Editing a minibinder against a bacterial thermonuclease family protein

A phenylalanine sits on one helix of the target, a bacterial thermonuclease family protein, offering an aromatic ring to the 71-residue minibinder studied here. All structures and changes in binding are computed, not measured.

Target: MRGRIHVRHLRFFLMLVVSLSAHPETLSGTVVGVADGDTITVLDANRAQHKIPLGAIDAPEKAQPFGQRSKEFMSAMVFGKDVDVQWQKHDRYQRIVGKVMVADPNCRTSYCPKTLDAGLAQITVGLAWWYRKYAKEQSPEDAGRYEFAEQEARAKRAGLWADGQPIPPWDWRKEARR

Starting binder: MEFFESESYSEREKRAGRKAKRLAKEVRKKGGSVEEFLRRFRASGDFDFSSRIYIVLLYYWFFAYDKKFLR

Modelled complex:
Amino acid sequence: MRGRIHVRHLRFFLMLVVSLSAHPETLSGTVVGVADGDTITVLDANRAQHKIPLGAIDAPEKAQPFGQRSKEFMSAMVFGKDVDVQWQKHDRYQRIVGKVMVADPNCRTSYCPKTLDAGLAQITVGLAWWYRKYAKEQSPEDAGRYEFAEQEARAKRAGLWADGQPIPPWDWRKEARR
Amino acid sequence: MEFFESESYSEREKRAGRKAKRLAKEVRKKGGSVEEFLRRFRASGDFDFSSRIYIVLLYYWFFAYDKKFLR
Repeated sequence: MRGRIHVRHLRFFLMLVVSLSAHPETLSGTVVGVADGDTITVLDANRAQHKIPLGAIDAPEKAQPFGQRSKEFMSAMVFGKDVDVQWQKHDRYQRIVGKVMVADPNCRTSYCPKTLDAGLAQITVGLAWWYRKYAKEQSPEDAGRYEFAEQEARAKRAGLWADGQPIPPWDWRKEARR
Repeated sequence: MEFFESESYSEREKRAGRKAKRLAKEVRKKGGSVEEFLRRFRASGDFDFSSRIYIVLLYYWFFAYDKKFLR
């Protein structure tokens, strides 16, 4: 009876590891559109267009304070550039949702590492919220980085955090439907 | 306090941020583009770009000359 305690604990750990072991896929292409601060359009090598919501962030809506600024910042980061979208699932609207990586702006060769996380950058400057409902789909490392970046942006009153009572986009959308 | 003044930013990155703030104001006042701003910042020669510095540059392009927009 007592010898099974170690085996039971090992199986419990293995179950947790399996639940976290999903492998992301990569979609590569050129950004041909920026709809807002958290949604882009990527044209792939097969000439297919993909509307990509950025995972784990939620940017202010167009009519919301900082909505236009968030869109402009995203466009400055990614428009017309090659990106990698790291993703695991489609959303309920069959869109690829993922982490968008873009090249270091100093890269001057044909092989540019994509080191700029566009979603993390939006959070860092106070132009998007970390969307906690998506956090379970993030790696623990990315969830930690996004959380820390939001905490730092709040503490510095960066971007939207300069407002004492900013309305999250998910609450803004609920009020708009009523 | 500027968002790049945190402990997580190196002194080199902080200097780059202060320079970016001044240059962004100058280029925007003359009606220049973000591409001109980035080109001029890079031509100043004092800093290697990193993803973090690029974000600082874009932040100052969009925000730094108008602190009252935060109202």

Every edit is in the binder, and each design is made from and compared with the reference, the best so far. At first this is the starting binder, which cannot be placed reliably on the target.

What happens with F49S in a loop and L58W and F63Q in helix 3? The predicted effect is negative. Two aromatic residues turn polar and a leucine grows, but no dependable pose emerges to explain the result.

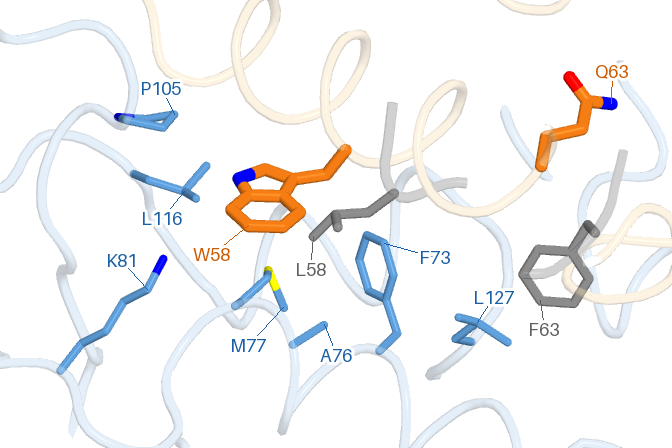
L58W and F63Q with target F73, A76, M77 and L127, with old side chains gray, new ones orange and target residues blue. The close-ups each come from a single predicted structure, whose polar contacts are dashed; the discussion ignores those that don't recur across predictions.

How does E2F, near the N-terminus, fare? It is predicted to be deleterious. An acid becomes a hydrophobic ring, with no trustworthy contacts before or after.

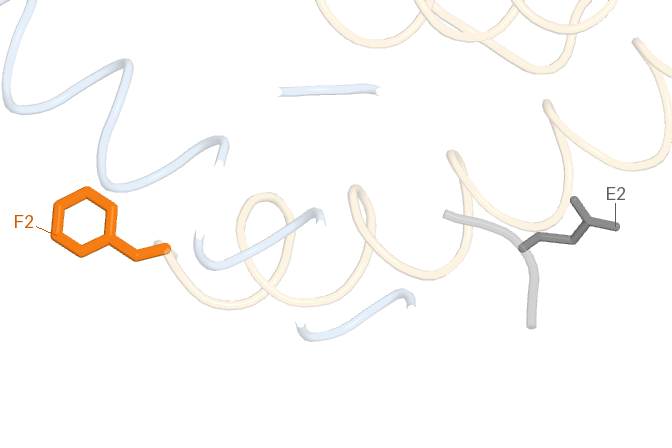
E2F, with the old binder laid onto the new pose and no target residue close enough to draw.

What about Y54L and Y59M in helix 3, with F69Q in a loop? The calculation disfavors them. Three aromatic rings go, and the binder's placement stays uncertain.

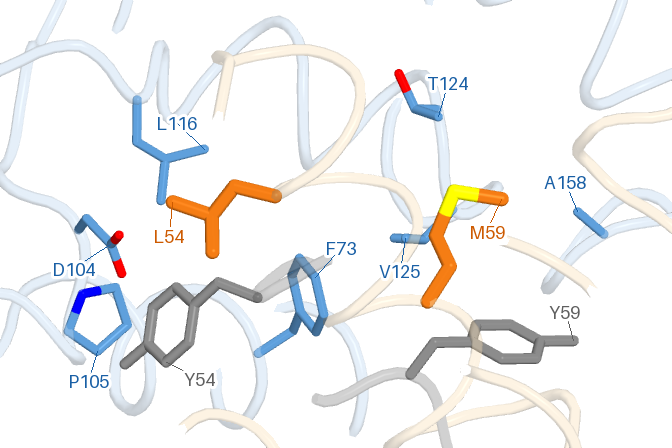
Y54L and Y59M with target F73, P105, L116 and V125.

What comes of Y59L with the loop edits D48E and L70S? They bring a predicted loss. The acid lengthens, a ring disappears and a leucine turns polar, without settling the pose.

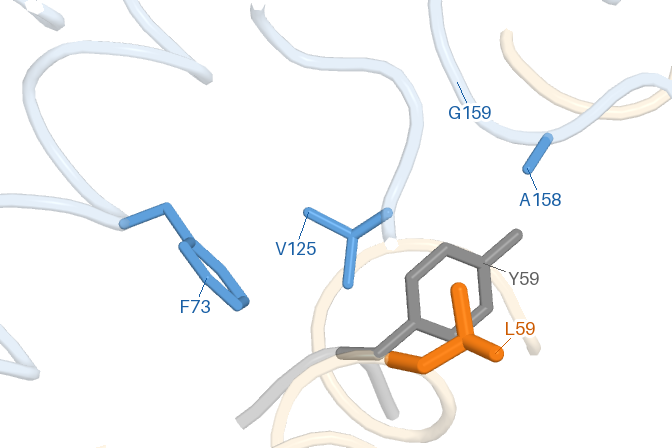
Y59L with target F73, V125, A158 and G159.

How do L58F, F63S and L70P compare with the reference? They are predicted to be deleterious. Helix 3 gains one ring and loses another, and proline restricts the tail, but there is no reliable interface to interpret.

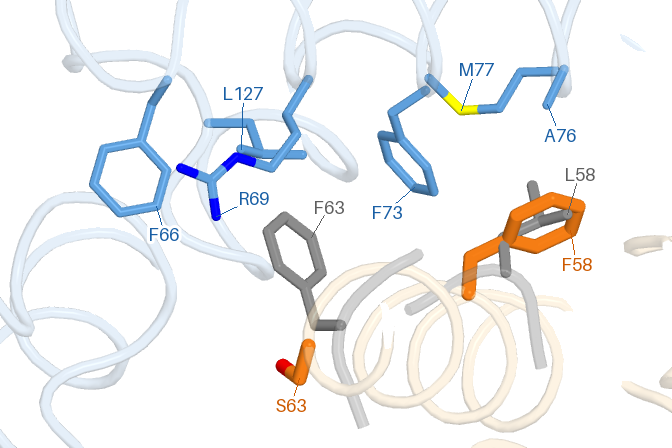
L58F and F63S with target F66, R69, F73 and M77.

What do I55L and L58M in helix 3 do alongside L70M? The set is predicted to be about neutral. Each side chain stays hydrophobic and similar in size, and the pose stays unresolved, so the reference is unchanged.

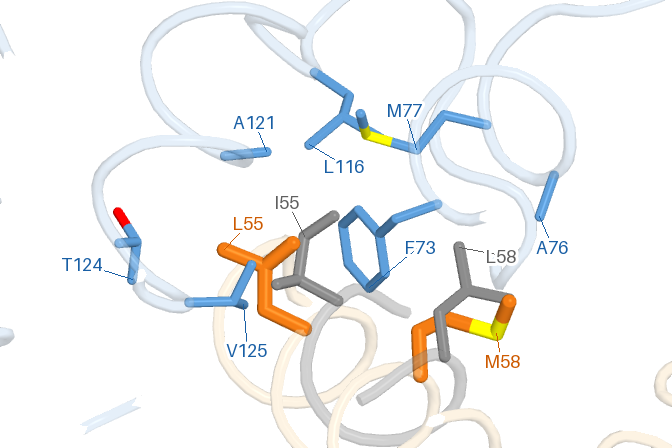
I55L and L58M with target F73, M77, A121 and V125.

What follows from the loop edit F3I with I55V and Y59F? The predicted effect is negative. All three side chains shrink, but no credible contacts appear to say why.

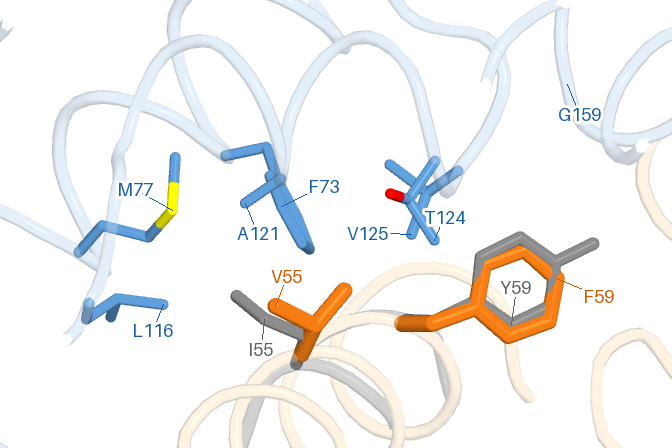
I55V and Y59F with target F73, A121, V125 and G159.

How does helix 3 take S51K, Y54M and I55M? This design is disfavored by the calculation. It adds a positive charge and two flexible side chains, and its position remains in doubt.

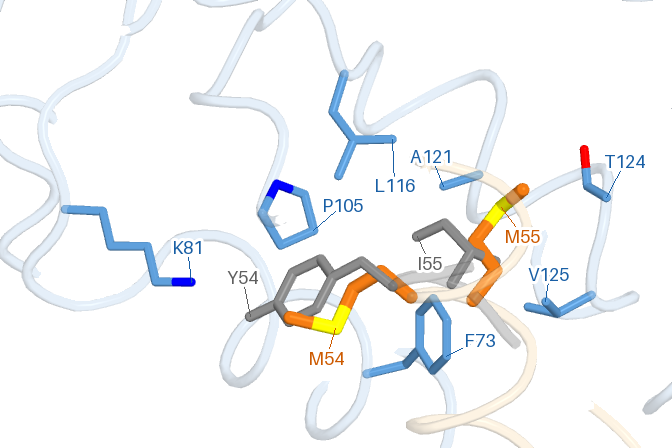
I55M and Y54M with target F73, P105, L116 and A121.

What results from S6Q and F49K in loops, together with Y59L? The result is a predicted loss. Serine gives way to a longer amide, and two rings to lysine and leucine, again without a firm pose.

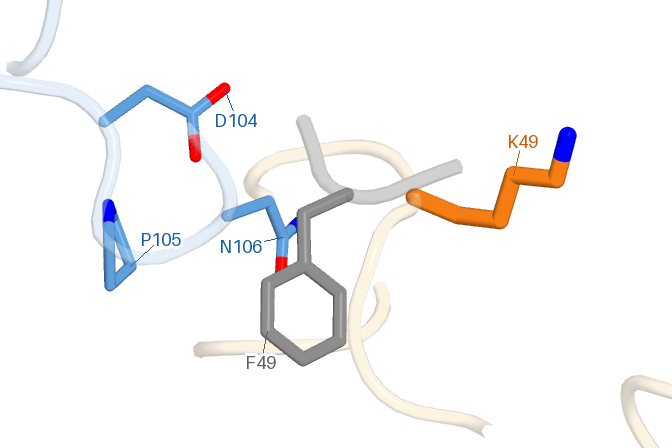
F49K with target D104, P105 and N106.

And what of S6D and F49V in those loops, with I55G in helix 3? They bring a large predicted gain, and this design becomes the reference. A well-defined pose replaces the uncertain one. Binder D6 forms a salt bridge with target K156, though it also lies near the like-charged target E152. Binder V49 grazes target D104 and L116, while binder G55 lightly meets target F73, A121 and V125. Removing bulk may let the helix settle against this hydrophobic surface, but the design cannot separate the three edits.

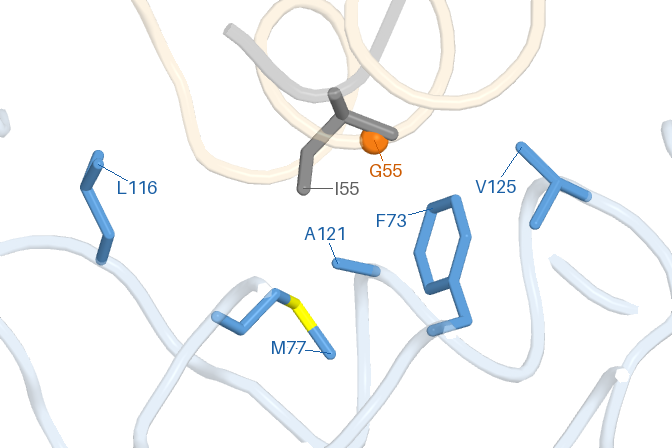
I55G with target F73, M77, L116, A121 and V125.

What happens when helix 3 takes S51Y, F62A and F63E? The predicted effect is strongly negative. In the reference, binder S51 hydrogen-bonds to the backbone of target D117 and rests against target D117 and L120. Binder F62 covers target F73 and A76, and binder F63 leans on target R69. After the edits no reliable pose remains, and any of these disruptions could contribute.

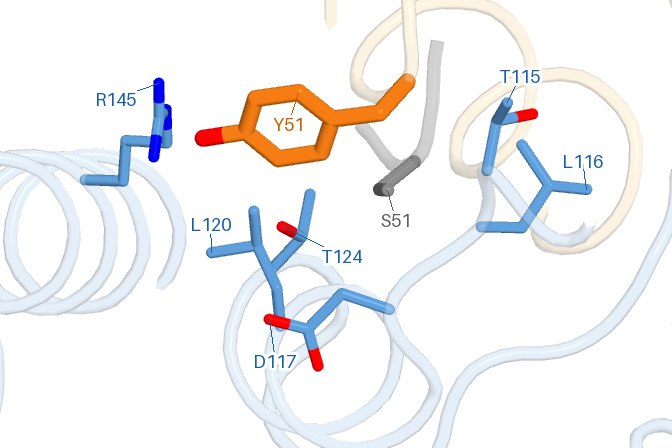
S51Y laid onto the earlier design's pose, with target T115, L116, D117 and L120.

How does L38I in helix 2 fare? It is strongly disfavored by the calculation. Both isomers contact target P105, so the local contact does not explain this. Elsewhere, binder F3 loses its packing with target E152 and K156, and binder D6 is no longer near target E152, while binder M1 and V49 gain packing with target R157 and L116, respectively. Isoleucine's branching near the backbone may subtly alter how the binder sits.

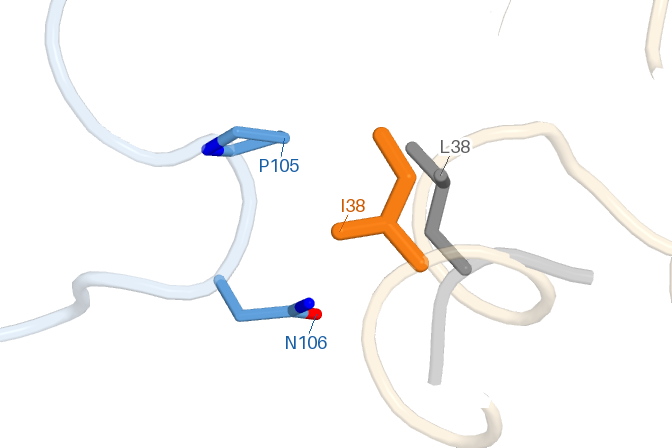
L38I with target P105 and N106.

What is the effect of E2F, L58K and D66E? Together they are predicted to be highly deleterious. Binder E2 only brushes target K156, but binder L58 nestles against target F73 and M77, and the loop residue D66 of the binder forms a salt bridge with target R69. The edited binder can no longer be placed with confidence. A charge on that hydrophobic patch is a plausible cause, though L58K is not tested alone.

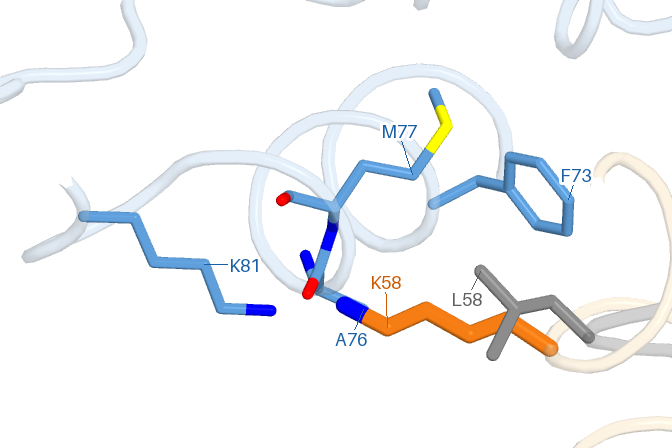
L58K laid onto the earlier design's pose, with target F73, A76, M77 and K81.

What does adding a hydroxyl through F3Y do? It causes a large predicted loss. From its loop, binder F3 reaches target T124, V125, E152, K156 and A158, whereas tyrosine keeps only K156 and A158. A new contact between binder S8 and target F148 does not compensate. The hydroxyl probably fits poorly in this partly hydrophobic recess and displaces the ring.

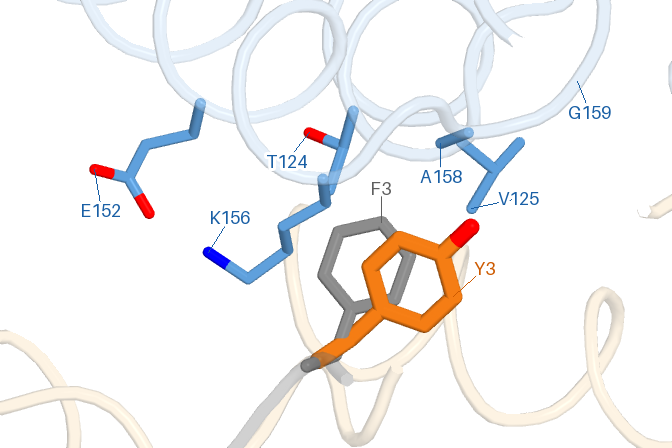
F3Y with target T124, V125, E152, K156 and A158.

What does S51Y do on its own? The calculation strongly disfavors it. Serine's hydrogen bond to the target D117 backbone and its close fit beside target L120 give way to an undetermined pose. This edit alone is thus enough to upset the modelled interface, probably because tyrosine is too large to put its hydroxyl in the same place.

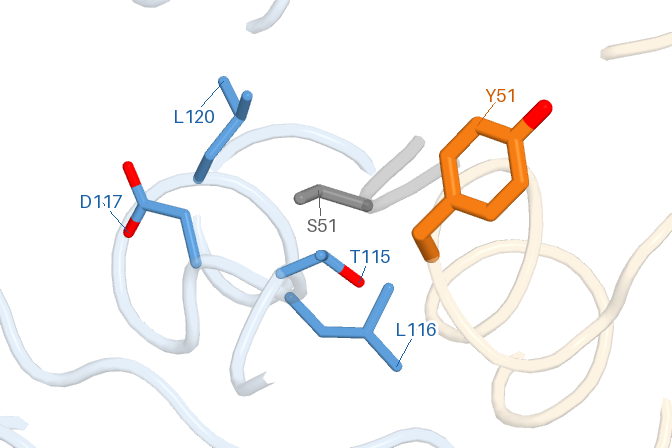
S51Y laid onto the earlier design's pose, beside target L116, D117 and L120.

How does L70F, in the C-terminal loop, fare? It is predicted to be beneficial and is carried into the reference. Leucine has no consistent target contact, but phenylalanine lies against target F73, V125 and L127, and its backbone hydrogen-bonds to that of target G159. The broad ring seems to anchor the tail on a hydrophobic patch.

Elsewhere, binder F3 gains a backbone hydrogen bond to target K156, binder V49 sits closer to target D104 and L116, and binder R39 is no longer near the like-charged target R108. The contacts of binder F3 with target E152 and binder F63 with target R69 are lost.

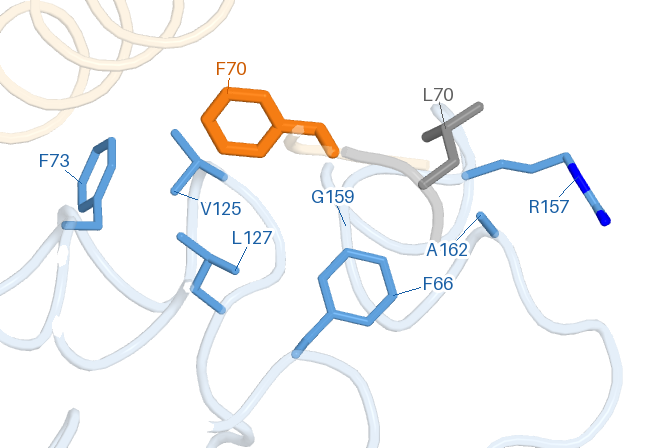
L70F with target F73, V125, L127 and G159.

What comes of reversing a loop charge with R42D? The predicted effect is strongly negative. Binder R42 lies near the positive target R108, but aspartate, while touching target N106, ends up near the negative target D104. One repulsion appears to replace another. Binder V49 also loses its packing with target D104, binder F62 its contact with target E72, and binder K68 its backbone hydrogen bond to target R69.

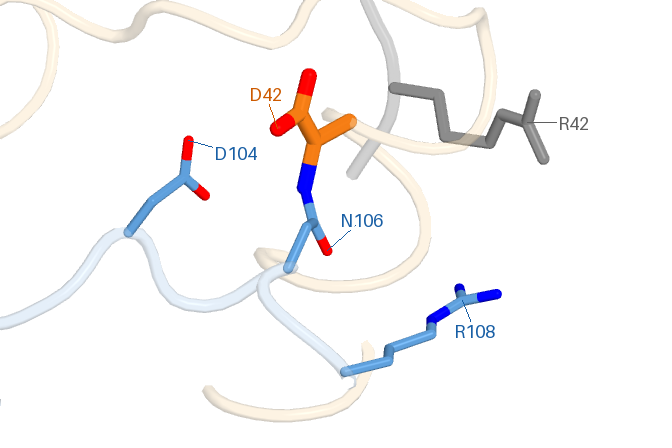
R42D with target D104, N106 and R108.

What happens if G55I restores the original side chain in helix 3? There is a large predicted loss. Glycine only skims target F73, A121 and V125, whereas isoleucine presses against target L116 and A121, and the pose shifts. Binder S51, Y54 and F63 find new contacts, but binder F3, Y9 and L38 lose theirs with target K156, E152 and P105, respectively. Glycine probably allows a close approach that bulk prevents, consistent with the unresolved poses of the earlier leucine, valine and methionine designs.

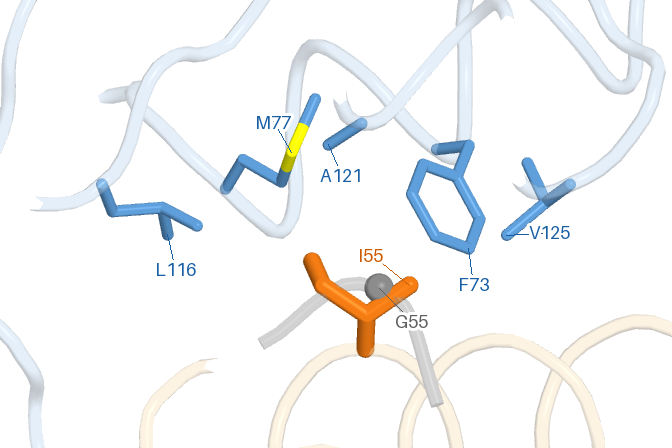
G55I with target F73, M77, L116, A121 and V125.

The best design overall carries S6D, F49V, I55G and L70F. It has a confidently modelled interface and a large predicted gain over the start.

Final binder: MEFFEDESYSEREKRAGRKAKRLAKEVRKKGGSVEEFLRRFRASGDFDVSSRIYGVLLYYWFFAYDKKFFR

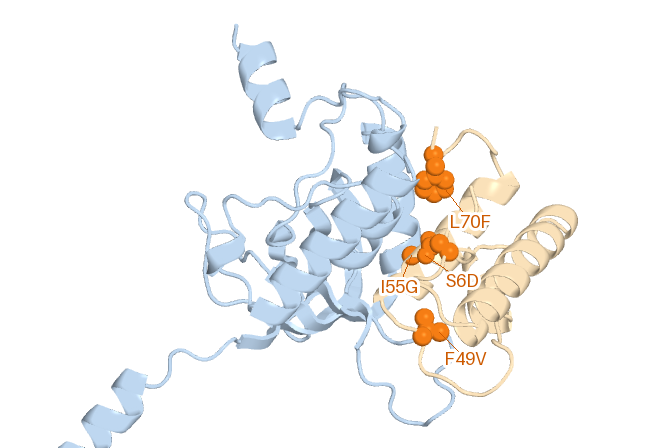
The whole final complex, with the target pale blue, the binder pale orange and side chains that differ from the start as orange spheres.

Against this target, the predictions favor a helix lying close to the hydrophobic surface around target F73, M77 and V125. Binder Y54, L58, Y59 and F62 cover this region, although their individual contributions are not isolated. Among them, glycine at binder position 55 appears to leave room, and a small serine at 51 reaches the target D117 backbone. Phenylalanine is favored at both ends of the binder, at 3 against target T124, V125, K156 and A158, and at 70 against target F73, V125 and L127. Leucine is preferred to isoleucine at binder position 38, beside target P105.

The favored design also pairs binder D6 with target K156, directs binder Y9 and R52 to target E152, and sets binder V49 against target D104 and L116. The predictions argue against bulk at binder positions 51 and 55, a hydroxyl on the ring at 3, aspartate at 42 and, less certainly, a charge at 58.